# Fitting a minibinder to a Mut7-C RNase domain

The chemical problem at this site was to cover exposed aromatic rings and prolines while accommodating the arginines, lysines and polar backbone around them. The target was a bacterial Mut7-C RNase domain-containing protein, and the binder an 83-residue minibinder. All structures and binding effects described here were computed, and none was measured.

Target sequence: MGDIKFIADIMVGRLARYLRMAGMDVSYNNHYDDAHIIETAKAESRIVLTRDALMLERRDCKNNTVKYLFIKSSKLCEQLKQVKNELGLKLEPNLIRCIECNAYLENVAKSTLEDKVPPYVYRTQKFFMYCTVCKKYYWRGTHYSNIQKYFDKIRKEQNL

Starting binder: QVYFLGAALDALEGVFETLAKESDDKEKLEKILKSFQKKYEKLIEIDDEKEEKKAAKEVLSEYFGKYLGENVYSDDLKFFNFE

In silico complex, binder last:
């Protein structure tokens, strides 16, 4: 369950970011073309997330060399439900991966962060994560809480 | 998009909480904070990424420009960049 890896096409970039928020390894770049997506999926054993039916006509998709999930809806909430249900995933946010670059985040000592985050955030948050690639800090503020409520709704709406 | 604009919105929330604690207009600022939080929570429900980014910038602009005024000072404000 923690071993599933994805690669997403440009049409599902927001889905890729939300799956990264849930700790999933999702390769995504808005400059990837279809050939790169298929080659990477083969080389790294990634499930292709796509809304492009033409990509699925490629030889490697038709002969099941590359696994894929055709994303049926354009709505993010329905996309997350589909991925959760079809792959049997528990989707909960967890500050493990950078949503922008997919790198693992690192714990960072709060004492090193004065003047690096907003003062209110520094005063009220105890735990911080850092992406060494993007040079960005993460914390569990109101934005994180709202994302958590969003994932909670997705899990509870499909209890069948 | 979600991280960058979320950080700015978290900072703006902090500005309102700080001002509410230190101001003679506490009730007014608490109403502004509640209004901001309601709009902030709803941004995640916008399905289109481009529309969400636009709406988040509009929320930042509305609450920074209309409710804080020109003379509001806070070190949290240095983290606002909605370009």
């Amino acid at each position: 369950m923690g071993d599933i890896k994805f690669i997403a096409d440009i049409m599902v970039g927001r889905l890729a970011r939300y799956l990264r928020m849930a700790g999933m390894d999702v390769s995504y770049n808005n400059h990837y073309d279809d050939a790169h997506i298929i080659e990477t999926a083969k080389a790294e054993s990634r499930i292709v997330l796509t809304r492009d039916a033409l990509m699925l006509e490629r030889r490697d998709c038709k002969n099941n060399t590359v696994k894929y999930l055709f994303i049926k809806s354009s709505k993010l909430c329905e996309q997350l439900k589909q991925v959760k249900n079809e792959l049997g995933l528990k989707l909960e946010p967890n500050l493990i991966r950078c949503i922008e670059c997919n790198a693992y985040l690192e714990n960072v000592a709060k004492s090193t962060l004065e003047d690096k985050v907003p003062p209110y955030v520094y005063r009220t948050q105890k735990f911080f994560m850092y992406c060494t690639v993007c040079k960005k800090y993460y914390w569990r503020g109101t934005h994180y809480s709202n994302i958590q409520k969003y994932f909670d709704k997705i899990r509870k709406e499909q209890n069948l | 998009q979600v991280y960058f604009l979320g950080a700015a919105l978290d900072a703006l929330e902090g500005v309102f909480e700080t001002l509410a604690k230190e101001s003679d207009d506490k009730e007014k600022l608490e109403k502004i904070l509640k209004s901001f939080q309601k709009k902030y929570e709803k941004l995640i429900e916008i399905d289109d990424e481009k529309e969400e980014k636009k709406a988040a910038k509009e929320v930042l602009s509305e609450y920074f420009g209309k409710y804080l005024g020109e003379n509001v000072y806070s070190d949290d404000l240095k983290f606002f960049n909605f370009e």

Each candidate was built on, and compared with, the best design so far, called the template.

## The periphery and helix 1

The first candidate, E70K, was classified as roughly neutral for predicted affinity. Binder residue 70 sat in a loop and made no lasting contact as either glutamate or lysine, so the reversed charge presumably had little to act on.

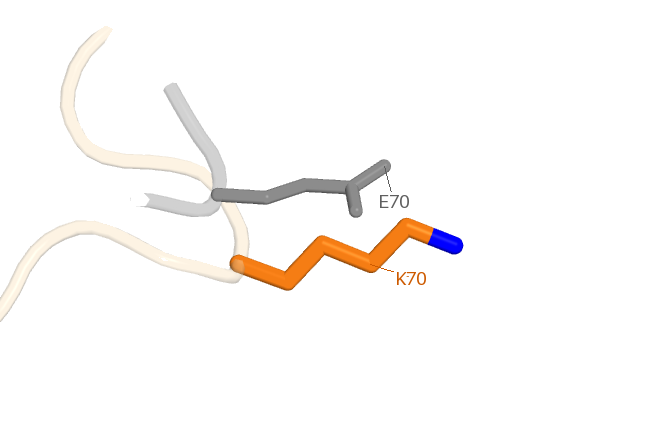
E70K, with the old side chain in gray and the new in orange; target residues, blue in the close-ups, are too distant to appear here. Only one of the repeated predictions is pictured each time, with dashes for its possible hydrogen bonds; the text follows the consensus of the predictions, so the two can differ.

Computed against the template, E13I/Q37N came out negative for binding. Glu13, on binder helix 1, had lain against target Thr142 and hydrogen-bonded to it, whereas Gln37 on helix 2 had no regular partner. The candidate could not be placed reliably. Isoleucine cannot make that hydrogen bond, which makes it the likelier cause, although the substitutions were not separated.

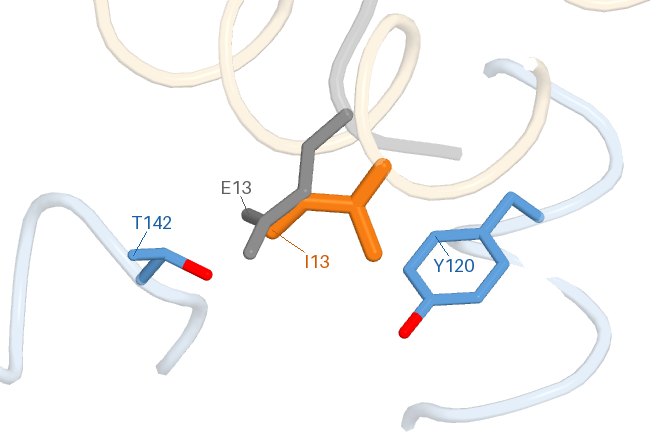
E13I beside target Tyr120 and Thr142.

With E17I/D75K, affinity was predicted to increase. On helix 1, Ile17 gave up the glutamate's hydrogen bond to target Tyr120 but stayed against that residue, a reasonable place for a branched hydrocarbon. Position 75, on helix 4, only grazed target Pro119 before and after. Elsewhere, binder Lys78 gained a hydrogen bond to the backbone of target Asp115, while binder Asp76 lost one to that of Tyr120. Either substitution could have been responsible, and both entered the template.

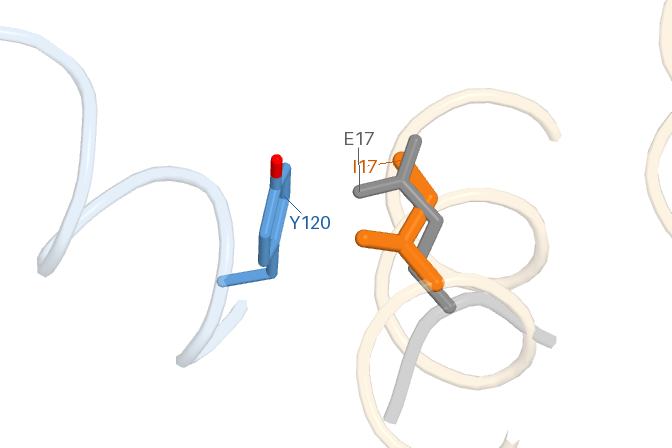
E17I beside target Tyr120.

## The N-terminus and the acidic loop

The short version for Q1Y/D47W was a prediction of far worse binding. Binder Gln1 had rested on target Glu100. Asp47, in the loop between binder helices 2 and 3, had touched target Lys75 and made hydrogen bonds to target Arg14 and the Leu76 backbone. No trustworthy pose emerged. An indole may be too bulky for that polar junction, but the terminal tyrosine could also have contributed.

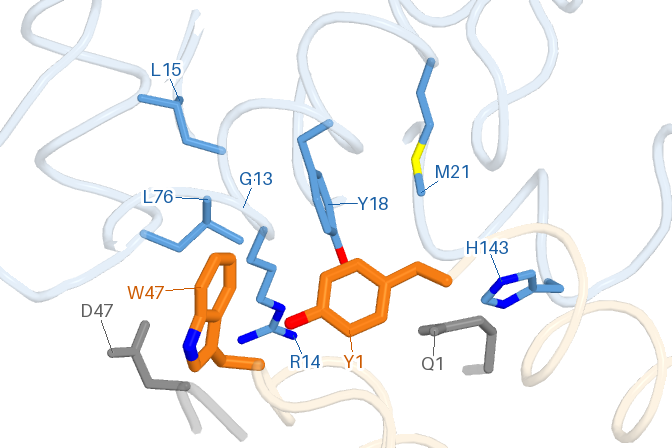
D47W and Q1Y laid onto the earlier design's pose, with target residues including Arg14, Tyr18 and Leu76.

Y3M/D48Y was classified as strongly affinity-reducing in the prediction. Binder Tyr3 had nestled against target Ile99, Tyr138 and His143, while binder Asp48 merely brushed target Arg14. Losing a broad aromatic face, or an acid near an arginine, could each have been costly. Without a dependable pose, the two could not be told apart.

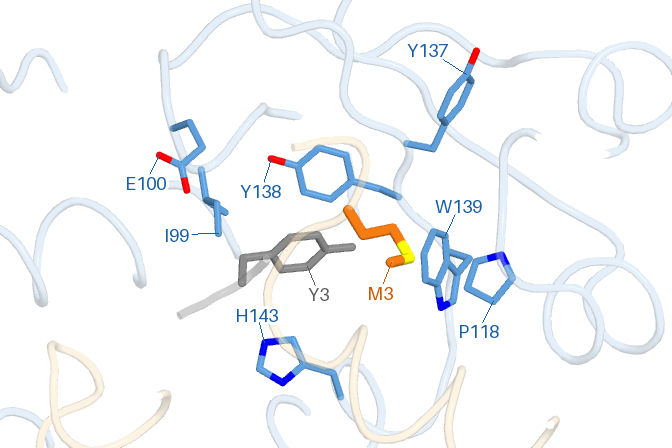
Y3M laid onto the earlier design's pose, among target residues including Ile99, Tyr138 and His143.

## Helix 2 and the target's Thr142

Y40M, computed against the template, was positive for binding and was carried forward. The binder's tyrosine had leaned on target Thr142 and His143 and hydrogen-bonded to the His143 backbone; methionine kept only the Thr142 contact. Binder Glu52 gained packing against target Arg14, but several other contacts disappeared. A flexible, slimmer side chain may have fitted more comfortably, though the contacts alone did not explain the gain.

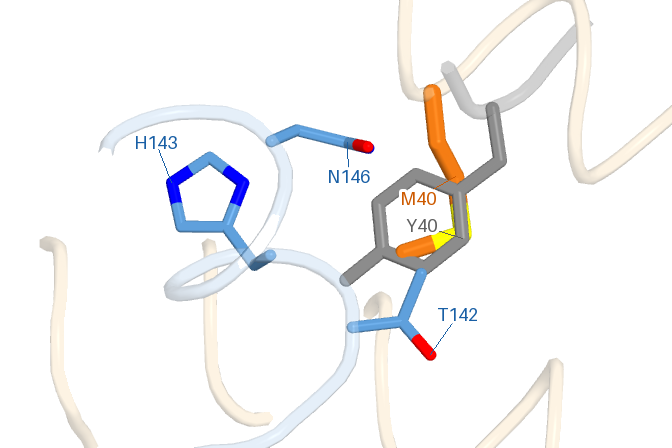
Y40M with target Thr142, His143 and Asn146.

## Around the target's Tyr120 and His143

With I17M/D76W, affinity was expected to fall sharply. Binder Met17 still lay against target Tyr120. On helix 4, Trp76 met target Pro118 where the aspartate had met Pro119, and the binder lost both the Lys78 hydrogen bond and the contact between its Met40 and target Thr142. Such scattered changes suggest that the binder shifted, perhaps to accommodate the indole, though neither substitution was tested alone.

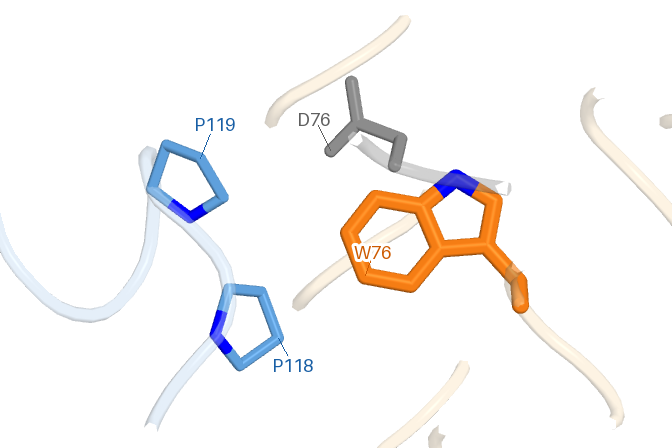
D76W near target Pro118 and Pro119, with the old binder laid onto the new pose.

For V2F/I17S, the forecast in brief was worse binding. Binder Val2 had lacked a consistent partner, whereas Phe2 reached target Met21, Ile99, His143 and Ile147. Binder Ser17 still touched target Tyr120, but serine offers a ring much less nonpolar surface than isoleucine does. That loss may have outweighed the new packing, or the phenylalanine may itself have drawn the binder into a poorer fit.

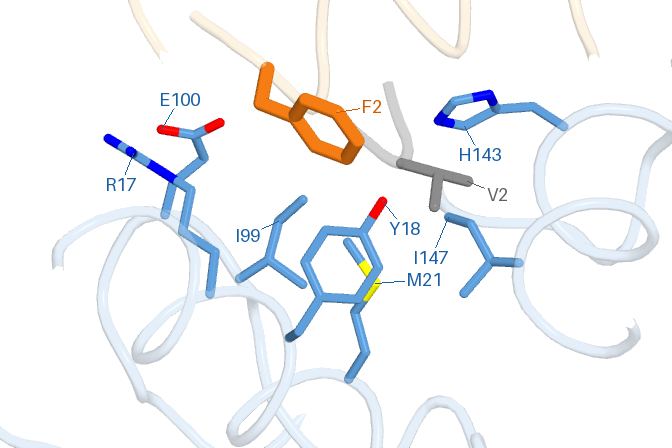
V2F with target residues including Met21, Ile99, His143 and Ile147, the old binder laid onto the new pose.

M40H/I44E fell into the class of large predicted affinity losses. Binder His40 touched target Thr142 and His143, much as tyrosine had. Further along helix 2, Ile44 had sat against target Asn146 and Tyr150, its backbone bonded to target Arg14. Glu44 kept only Asn146 of these and found a hydrogen bond to target Tyr18. Partly burying a carboxylate where a hydrocarbon had been is a plausible penalty, although the histidine may share the blame.

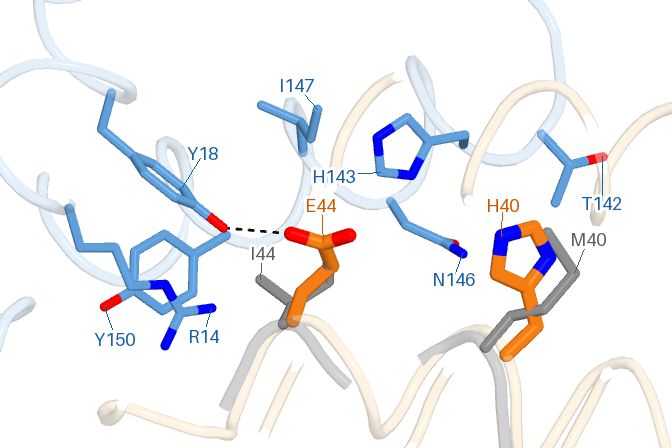
I44E and M40H with target residues including Tyr18, Thr142, His143, Asn146 and Tyr150.

## The two ends of the binder

Set against the template, F4Y/F79Y gave a positive computed outcome for binding. Binder Phe4 had only skimmed target Ile99 and Glu100, whereas Tyr4 settled against Ile99 and Tyr138. On helix 4, Tyr79 kept the ring's contacts with target Lys116, Val117 and Pro118, lost Pro119, and added hydrogen bonds to the backbone of Asp115 and Val117. An exposed loop backbone suits tyrosine, whose hydroxyl can bond while its ring packs. Both substitutions joined the template.

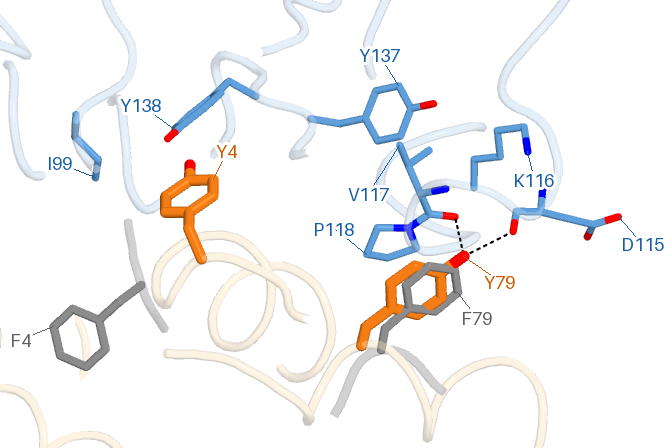
F79Y and F4Y with target residues including Ile99, Asp115, Val117 and Tyr138.

In the case of Q1A, affinity was predicted to stay put. Alanine dropped the glutamine's hydrogen bond to the backbone of target Lys135, while nearby binder Tyr3 and Tyr4 picked up other contacts. A bond at a flexible terminus may be worth little, or be easily replaced. The template kept Gln1.

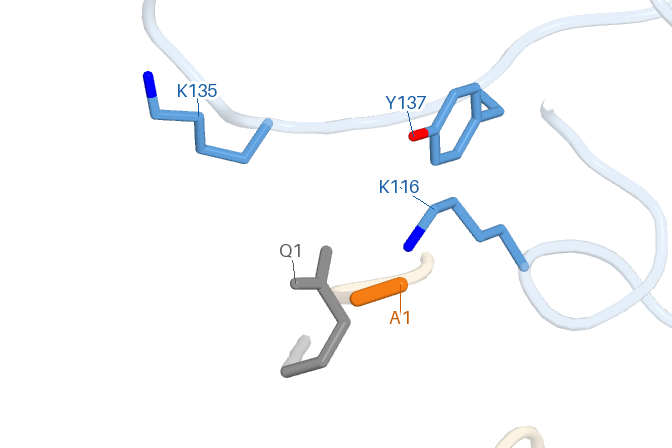
Q1A with target Lys116, Lys135 and Tyr137.

## Charged positions around the interface

E13D/D47H, in short, was likely to bind far worse, according to the prediction. Aspartate preserved the charge of binder Glu13 but shortened its reach toward target Thr142. Histidine removed the acid that binder Asp47 had held beside target Lys75 and the Leu76 backbone. The complex could not be modelled with confidence, so either or both could have mattered.

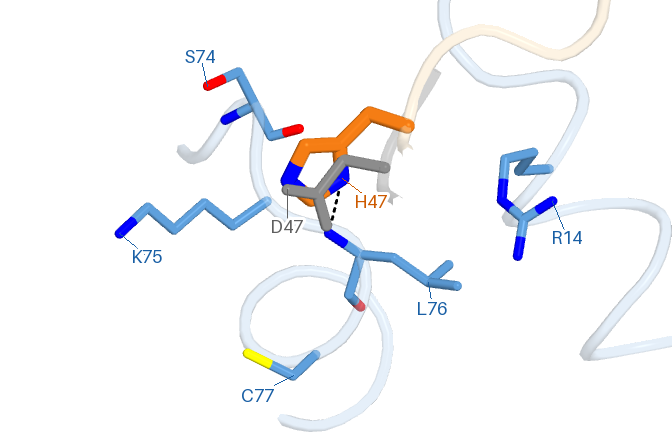
D47H with target Arg14, Ser74, Lys75, Leu76 and Cys77.

K78G was classified as about neutral for computed affinity and was not kept. Glycine removed the hydrogen bond from binder helix 4 to the backbone of target Asp115. An exposed lysine competes with water for such a bond, which may be why its loss hardly registered.

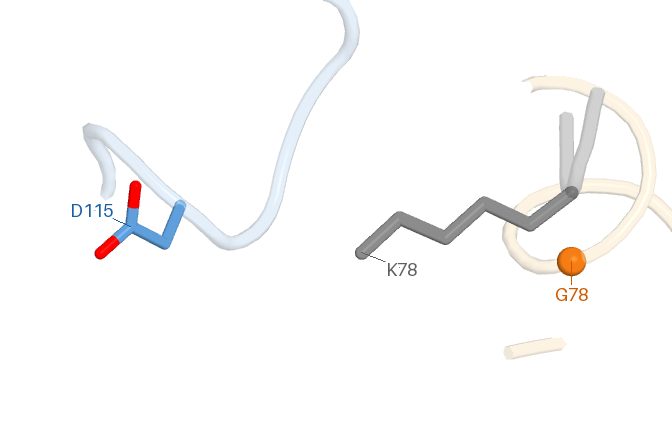
K78G beside target Asp115.

Computed against the template, L43D was strongly negative for binding. Binder Leu43 had made only glancing contact with target Arg14, yet the aspartate candidate had no reliable pose. Interface contacts did not account for this. The leucine may have supported the binder's own fold, and aspartate is both a poor helix former and a poor replacement for a hydrophobic residue.

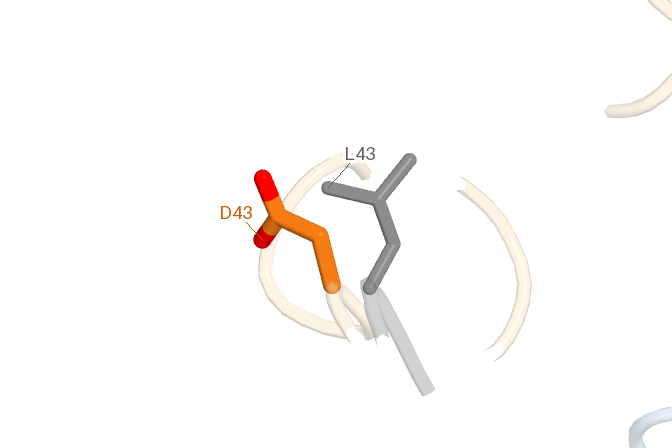
L43D, with no target residue near enough to be drawn.

## Along the target's Tyr138 and Trp139

With Y4N, affinity was expected to remain about the same. Binder Asn4 gave up the ring's packing against target Ile99 and Tyr138 and only brushed Glu100, Lys136 and Tyr138. This tolerance hints that the earlier double-tyrosine gain owed more to position 79, though F79Y was never tried alone. Tyr4 stayed in the template.

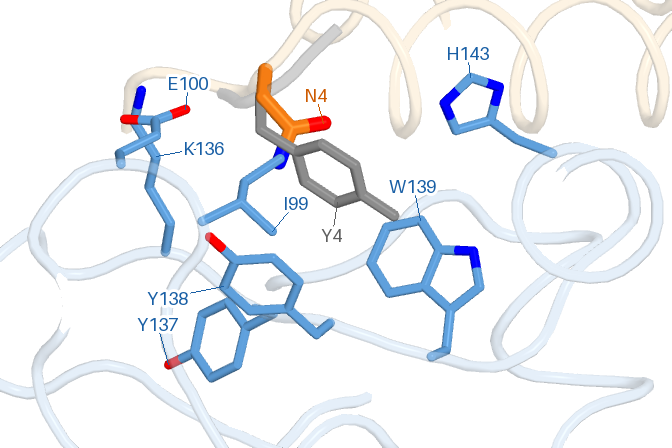
Y4N with target residues including Ile99, Glu100, Lys136 and Tyr138.

The upshot for A7E/I17T was weaker predicted binding. On helix 1, Glu7 touched target Tyr138 as well as Trp139, the alanine's partner, and Thr17 remained against target Tyr120. Binder Lys78 and Tyr79 lost their hydrogen bonds to the backbone of target Asp115 and Val117, respectively. A charge pressed against aromatic rings, a more polar residue at 17, or both could explain the decline.

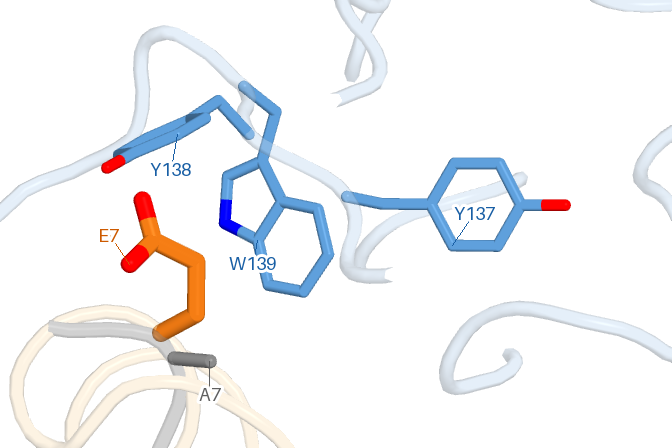
A7E with target Tyr137, Tyr138 and Trp139.

## The assembled interface

The best design carried F4Y/E17I/Y40M/D75K/F79Y. It was predicted to bind far better than the starting binder, and its interface was modelled with confidence.

Final binder: QVYYLGAALDALEGVFITLAKESDDKEKLEKILKSFQKKMEKLIEIDDEKEEKKAAKEVLSEYFGKYLGENVYSKDLKYFNFE

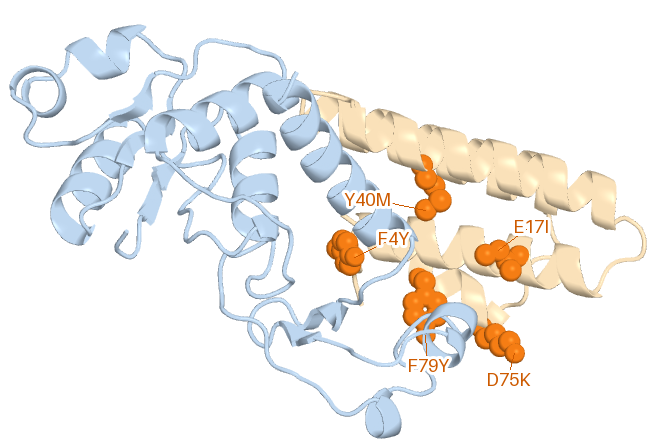
The final complex, with the target in pale blue, the binder in pale orange and the side chains that differ from the start as orange spheres.

For this target, the predictions favor moderately sized nonpolar side chains on the binder's first two helices: Ile17 against target Tyr120, Met40 against Thr142, and Ile44 against Asn146 and Tyr150. Only Met40 was tested in isolation. They also favor keeping binder Leu43, a small residue at 7 beside target Trp139, and probably a tyrosine at 79 to bond with the target's loop backbone.

Around that packing, the favored designs retained acids: binder Glu13 at target Thr142, and binder Asp47 beside target Lys75. Binder Asp10 bonded to target Trp139, and binder Glu49 and Glu52 paired with target Arg17 and Arg14, although these three acids were never varied. Binder positions 1, 4, 70 and 78 tolerated the single substitutions tried.

The predictions argue against aspartate at 43 and, on the evidence of paired substitutions only, against acids at 7 or 44, tryptophan at 47 or 76, and replacing Tyr3, Glu13, Ile17 or Asp47. Extra contacts alone were a poor guide to better predicted binding.